Engineer: The surface that the binder covers combines helix and loop segments. Arginines and lysines give it a strong positive character, and nonpolar residues and a glycine lie among them. It belongs to a nitroreductase family protein from Christensenella, and the chain shown may be one domain of it. The binder is a nanobody.
Target sequence: MKMKLEEAIEGRRSIRTLEKGEHIGRKKIEEILKVARHAPNSYNMQGSRVVVLFDGESDQFWDITRDELRKVTPPDGFARTEKKLDGFRSGNGTLLFYEDMDLVEQMKENFPLYADKFDHWAQQNNAIFQYAVWLELYANDIAASLQHYNPLVDDAVAKRWDIPDEWLMIAQMPFGKAAEEPAPRSFKPLDEIVRFYE
Starting nanobody sequence: QVQLQESGGGLVQAGGSLRLSCAVSGSISSGMPMDWYRQAPGKQRELVASLETDGGTDYADSVKGRFTITRDNAKNTVYLQMNSLKPEDTAVYYCHAEEVITGETYIVYEYWGQGTQVTVSS

Structure prediction before any mutation:
Amino acid sequence: MKMKLEEAIEGRRSIRTLEKGEHIGRKKIEEILKVARHAPNSYNMQGSRVVVLFDGESDQFWDITRDELRKVTPPDGFARTEKKLDGFRSGNGTLLFYEDMDLVEQMKENFPLYADKFDHWAQQNNAIFQYAVWLELYANDIAASLQHYNPLVDDAVAKRWDIPDEWLMIAQMPFGKAAEEPAPRSFKPLDEIVRFYE
Amino acid sequence: QVQLQESGGGLVQAGGSLRLSCAVSGSISSGMPMDWYRQAPGKQRELVASLETDGGTDYADSVKGRFTITRDNAKNTVYLQMNSLKPEDTAVYYCHAEEVITGETYIVYEYWGQGTQVTVSS
């Protein structure tokens, strides 16, 4: 049954503590990505790239992340970090979001008057795509959160999954079945964020 | 630089309540993750409660339903409300903050308070 857009936007929350739900395989994620690739992007450059890690591959990503964090985190306070990572690791999988920076550099050459904008626009394009993916995951009863352990993990991840040198890691999205309630939510008054002119 | 100072510890009978305070000073963002840890004599320091940037909370299984972590951003203070206290809650309680700086490099800073003793008698 298809979810209404408003319902997805209002209902999607960051869920950091995950567990395995029903199997989520390649076919389900392909269906989600086929919808999400309709996200707009500047000049239709289509620079976003995704690595999808299922089950044990996802476990390895979070094990790598823990090992890299242990190198830079004082040992007495590491329990907080480890508990968060366990929450991500316990889900069905993890999406790794990248941008193809060779393509971004090509756009700078093709449109030199805007050369200093493309790095920023590439980040915006990726964020819109991430949100579209997140909405589709939620509409399919799949919980997720958005994480930014880059650039800490980039070299180790690139070595493990043979990531092209030109791909820049932007974010990571662990996904699975919700094992926590979402955090409390509040909104600024609308008149603080909107101005109308008629 | 961030400094943390705990207060509110003391002696309490089993079943009682205490509220610990952690005053935060220095250049700290209102959204910095904050935690409470505890350490009983001869034991490893353990995470008790966590408060995330977005207000999300998490607790050790041994204290779920009894302890509540909250933040008052206007006062730059984090609290640990401890209800239904048990003798096994006896420990030194530490306030902890973590600051992650990202950019060209990834850097984690940690800040600890001096600790406050909580003793729960039978």
What holds the two together at the outset?

Analyst: Structures and binding changes alike come from a computational model that scores predicted interfaces; nothing here is measured. Numbering runs sequentially along each chain. On the binder, D35 and E52 form salt bridges with target R80, D54 with R16, and D58 with K83. Y106 in CDR3 rests against L69, Y149 and L152, while V108 meets V72 and T73. E110 contacts P74 and hydrogen-bonds to the backbone of G77. Framework residues Y37, L47 and W112 fill in around G77, A79 and R80.

Engineer: Start in CDR1 with D to E at position 35. The charge stays, but the side chain is longer. What happens to the contact with R80?

Analyst: D35 both packs against R80 and pairs with its charge. The variant comes out far behind in the prediction, so the starting design remains the running best. The model gives no dependable placement for E35. The extra length probably suits this spot poorly, since the charge itself is unchanged.

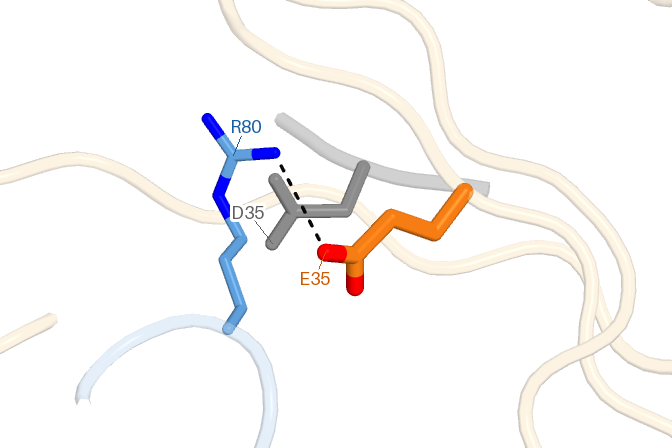
D35E on the binder, with target R80; the old side chain is gray, the new one orange and target residues blue. Dashes in these pictures mark polar contacts in a single prediction; a bond that most other predictions lack is treated as absent in the text.

Engineer: Next, D to S at position 58 in CDR2. How much does the charge matter there?

Analyst: D58 lies against target K83 and forms a salt bridge with it. Predicted affinity is much lower with serine, and the mutation is not kept. S58 has no reliable modelled position. A likely reason is that neutral serine cannot replace the ionic partner that K83 had.

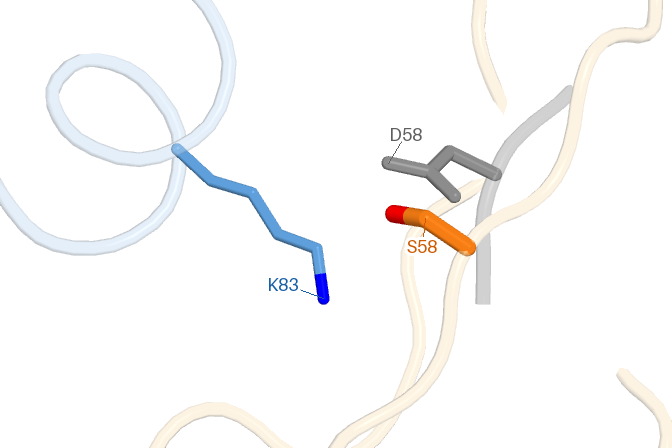
D58S on the binder, with target K83.

Engineer: What about M to L at position 32, in CDR1?

Analyst: M32 has no steady contact with the target. The mutation is computed to be favorable, and L32 is carried forward in the new running best. Leucine makes no steady target contact either, so the interface doesn't explain the gain. An indirect effect within the binder is possible, but the contacts cannot show it.

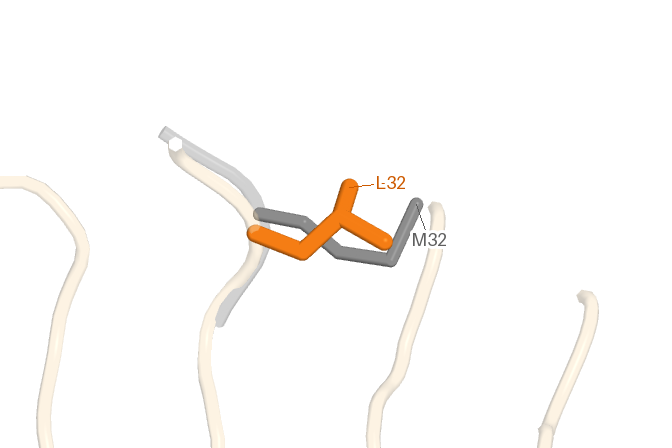
M32L on the binder, with no target residue close enough to be drawn.

Engineer: With L32 in place, take D to S at position 54. D54 forms a salt bridge with target R16. Can a small polar residue stand in?

Analyst: This variant is predicted to diminish binding strongly, so D54 stays. S54 still hydrogen-bonds to R16, but the salt bridge is gone, and binder W112 also loses its packing against G77. The hydrogen bond alone is probably a weak substitute for paired charges.

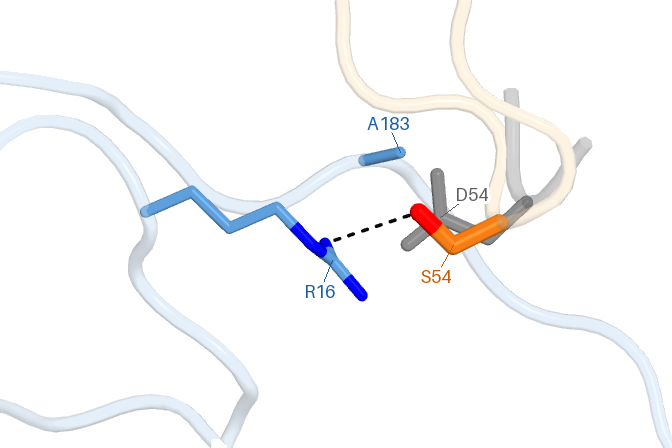
D54S on the binder, with target R16 and A183.

Engineer: Now a double variant: D to E at position 35 again, with T to Q at position 102 in CDR3. Does the pair behave differently?

Analyst: D35 has its packing and salt bridge with R80 to lose, whereas T102 has no steady target contact. The pair falls far behind the running best in the prediction, and neither mutation is retained. Neither new side chain can be placed with confidence. D35E was similarly unfavorable alone, so it may account for much of this; the effect of T102Q remains unknown.

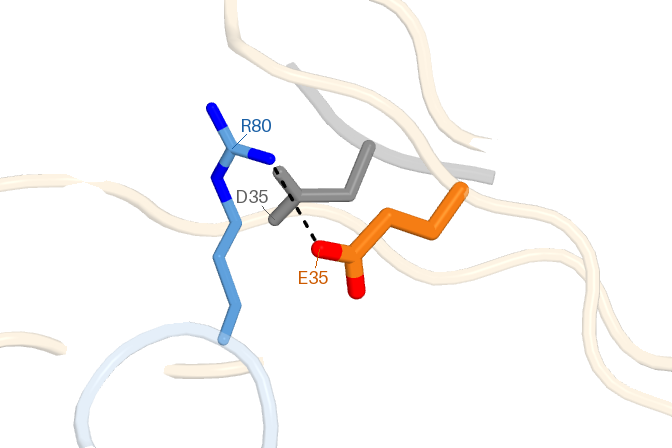
D35E from the double variant, with target R80.

Engineer: Position 33 is next, P to A. P33 only grazes target R80. Does trimming it matter?

Analyst: It does: the variant comes out ahead in the prediction, and A33 joins L32 in the running best. A33 touches R80 just as lightly, and W112 loses its packing against G77. Those contacts don't account for the improvement.

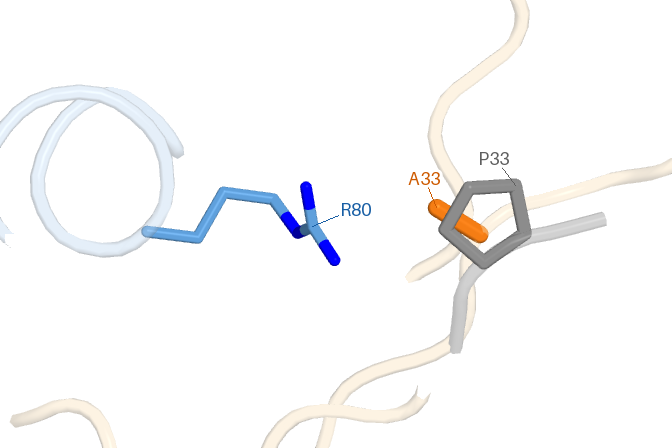
P33A on the binder, with target R80.

Engineer: Then E to D at position 98, in CDR3. In the running best, E98 packs against R80 and forms a salt bridge with it. Is the shorter acid equivalent?

Analyst: No, predicted affinity drops sharply, and E98 is kept. D98 preserves both contacts with R80, but the whole pose shifts. Binder I101 now packs against R16, G103 forms a backbone-to-backbone hydrogen bond with P184, and E104 forms a salt bridge with R12. Meanwhile D35 loses its packing on R80, and Y37 loses its hydrogen bond to the G77 backbone and its contact with A79. The shorter side chain may favor a different docking, whose new contacts don't make up for the old ones.

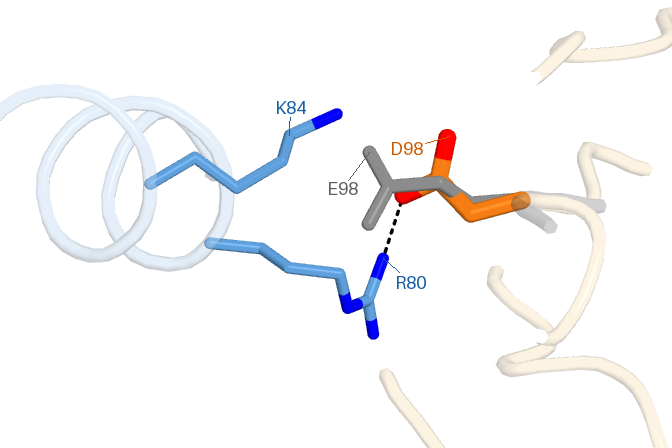
E98D, with the old binder laid onto the new pose and target R80 and K84 drawn.

Engineer: Another pair: A to V at position 33 and D to G at position 54. One residue grazes R80, and the other holds R16 through a salt bridge. What does the model say?

Analyst: The combination is computed to be highly unfavorable, so A33 and D54 both remain. Neither V33 nor G54 has a dependable position. Glycine has no side chain to pair with R16, which may contribute, but the two effects cannot be separated.

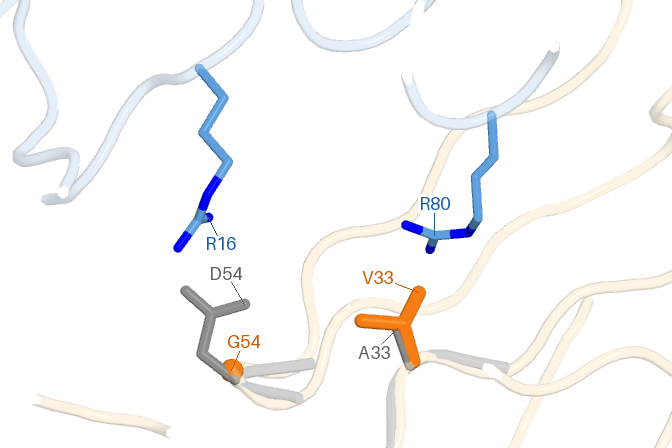
D54G and A33V, laid onto the earlier design's pose, with target R16 and R80.

Engineer: In CDR3, consider G to D at position 103 together with Y to F at position 106. G103 lightly touches target P151, and Y106 packs against L69, Y149 and L152. Is the tyrosine hydroxyl dispensable?

Analyst: This variant cannot settle that. It is predicted to bind far more weakly than the running best, and both original residues stay. The model places neither D103 nor F106 reliably. Phenylalanine keeps the aromatic ring, so the loss could come from the missing hydroxyl, from the charged residue at 103, or from both.

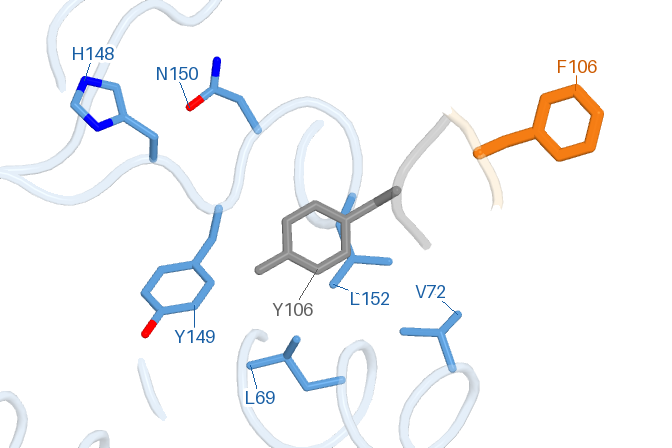
Y106F, laid onto the earlier design's pose, with target L69, V72, H148, Y149, N150 and L152.

Engineer: Back in CDR2, try G to F at position 55. G55 makes slight contact with target A183. Could an aromatic ring gain more surface?

Analyst: The prediction goes heavily against it, and G55 is retained. F55 has no trustworthy placement, so no compensating contact can be claimed. Its bulk is a plausible problem where glycine sat close to the target.

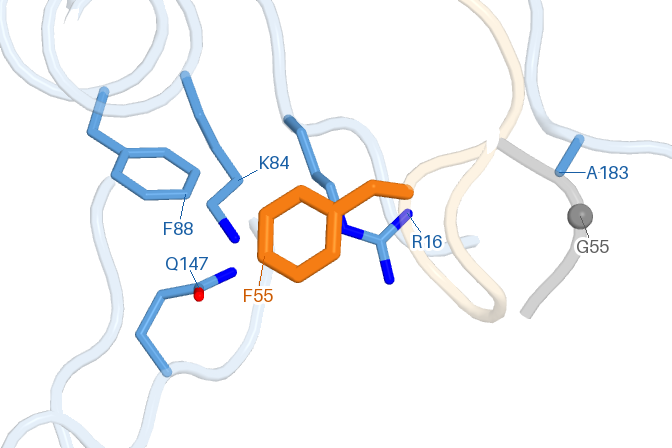
G55F, laid onto the earlier design's pose, with target R16, K84, F88, Q147 and A183.

Engineer: Position 103 again, this time alone: G to R. What follows when the residue near P151 becomes large and positive?

Analyst: Binding is predicted to diminish greatly, leaving G103 in the running best. R103 has no settled position in the model. Size and added positive charge beside an already basic surface are both possible causes.

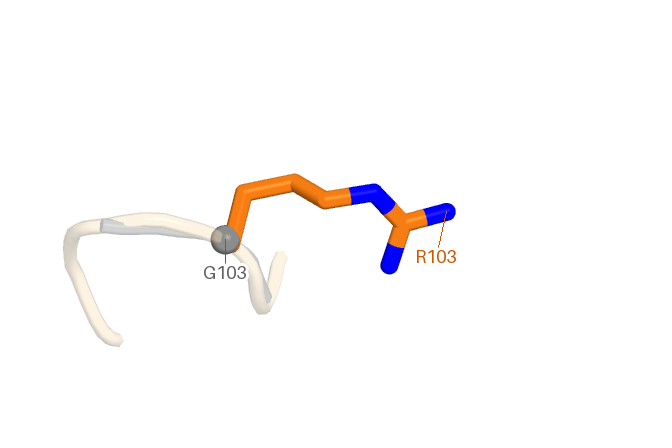
G103R on the binder, with no target residue close enough to be drawn.

Engineer: And D to W at position 54? It gives up the salt bridge with R16 but offers a broad aromatic surface.

Analyst: The variant lands far behind in the prediction, and D54 holds its place. W54 does pack against R16 and A183, and the backbone of binder Y59 gains a hydrogen bond to K83. These additions apparently don't offset the lost charge pairing with R16.

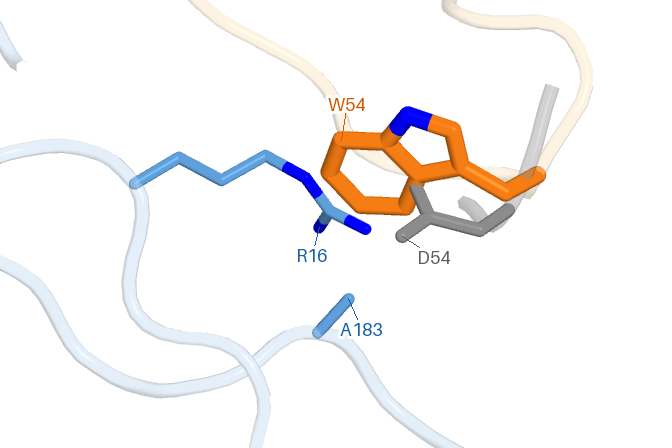
D54W on the binder, with target R16 and A183.

Engineer: Next, G to S at position 56 with Y to D at position 106. G56 brushes A183, while Y106 packs against L69, Y149 and L152. How does the pair fare?

Analyst: Its predicted affinity is far lower, so neither mutation is adopted. Both S56 and D106 lack a reliable pose. Swapping an aromatic ring for a small charged group should suit a partly nonpolar contact poorly, but G56S may also contribute.

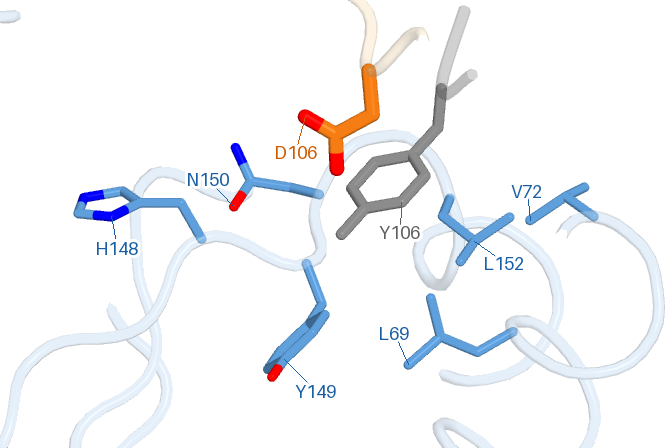
Y106D, laid onto the earlier design's pose, with target L69, V72, H148, Y149, N150 and L152.

Engineer: Return to position 98 with E to S. E98 packs against R80 and pairs with its charge. What remains with serine?

Analyst: Very little, and the mutation is computed to be strongly unfavorable; E98 stays. S98 makes only slight contact with R80, and Y37 no longer packs against G77. Binder E52 gains packing against K84, without rescuing the prediction. Serine is probably too small to cover R80 as glutamate does.

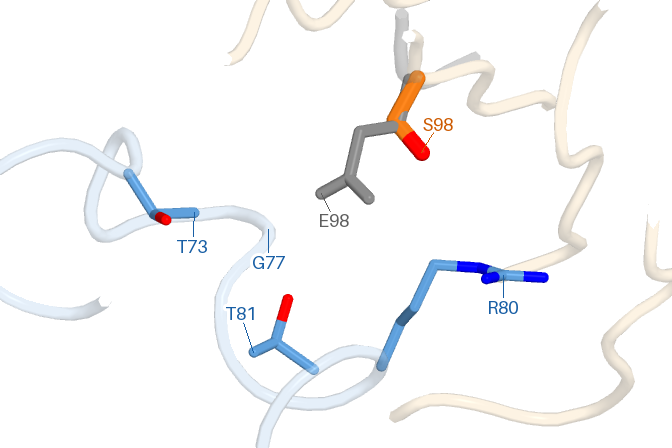
E98S on the binder, with target T73, G77, R80 and T81.

Engineer: S to E at position 50 puts another acid near R80, which S50 only skims. Does the extra negative charge help?

Analyst: Not in the prediction, where the variant trails by a wide margin; S50 is kept. E50 has no dependable position, so a new salt bridge cannot be assumed. The contacts don't reveal the cause, though the larger, charged side chain may simply not fit there.

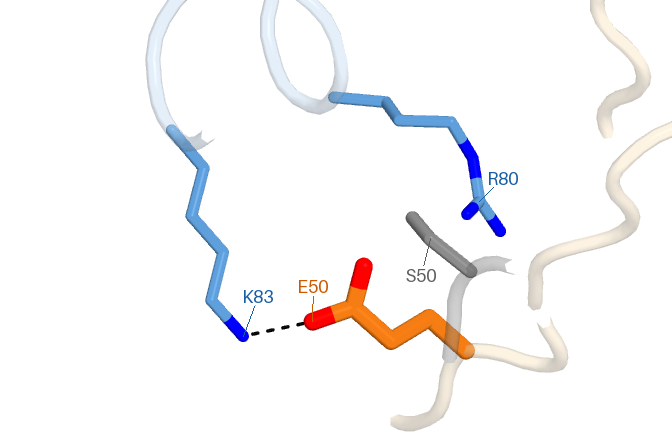
S50E on the binder, with target R80 and K83.

Engineer: Now E to L at position 98, paired with E to T at position 104. E98 packs against R80 and forms a salt bridge with it; E104 lightly touches P151. What is the result of removing both charges?

Analyst: The pair is predicted to boost binding, and both mutations enter the running best. L98 still packs against R80 without the salt bridge, T104 keeps the light touch on P151, and E52 packs against K84. Leucine may work because it retains nonpolar contact with R80, which still has acidic partners in D35 and E52. The share due to E104T is unknown.

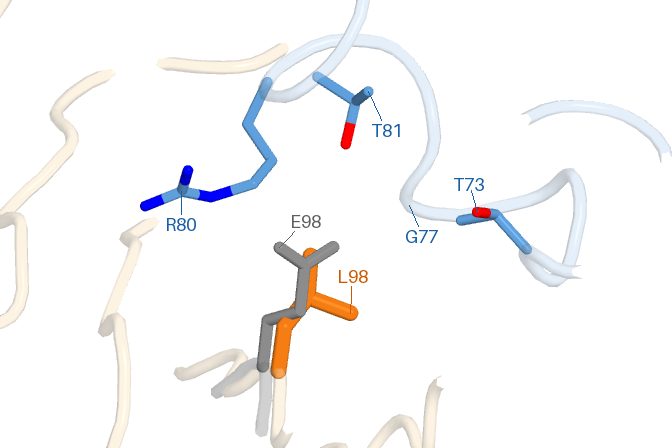
E98L on the binder, with target T73, G77, R80 and T81.

Engineer: Which design finishes as the overall best, and what does it carry?

Analyst: It is this latest one, with M32L, P33A, E98L and E104T. It is predicted to bind far better than the starting nanobody, through a confidently modelled interface.
Final nanobody sequence: QVQLQESGGGLVQAGGSLRLSCAVSGSISSGLAMDWYRQAPGKQRELVASLETDGGTDYADSVKGRFTITRDNAKNTVYLQMNSLKPEDTAVYYCHALEVITGTTYIVYEYWGQGTQVTVSS

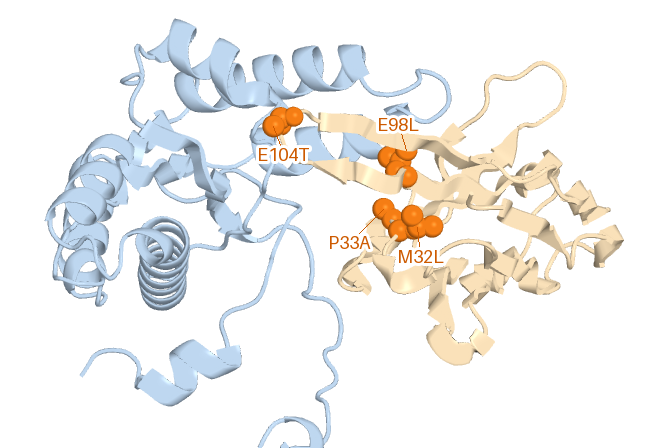
The whole final complex, with the target pale blue, the binder pale orange, and the side chains that differ from the start shown as orange spheres.

Engineer: What, then, does this target want from a binder?

Analyst: The predictions favor well-placed acids against its basic patch: D35 for R80, D54 for R16 and D58 for K83. Glutamate fails at 35, serine at 58, and both serine and tryptophan at 54, so charge and size both seem to matter. E52 also engages R80 and K84, but it is never varied.

More acid is not automatically better. S50E is unfavorable, and at 98 leucine is favored, though only alongside E104T, while aspartate and serine lose. That position seems to want a side chain large enough to cover R80, not necessarily a charged one.

Y106 supplies an aromatic surface for L69, Y149 and L152. Keeping it is the cautious choice, since both replacements fail, though only in company with other mutations. V108, E110 and W112 extend the contact around V72, P74 and G77, and remain untested.

In CDR1, leucine at 32 and alanine at 33 are favored for reasons the contacts don't show. The predictions advise against phenylalanine at 55 and arginine at 103, and they give no support for replacing G56, which was changed only together with Y106.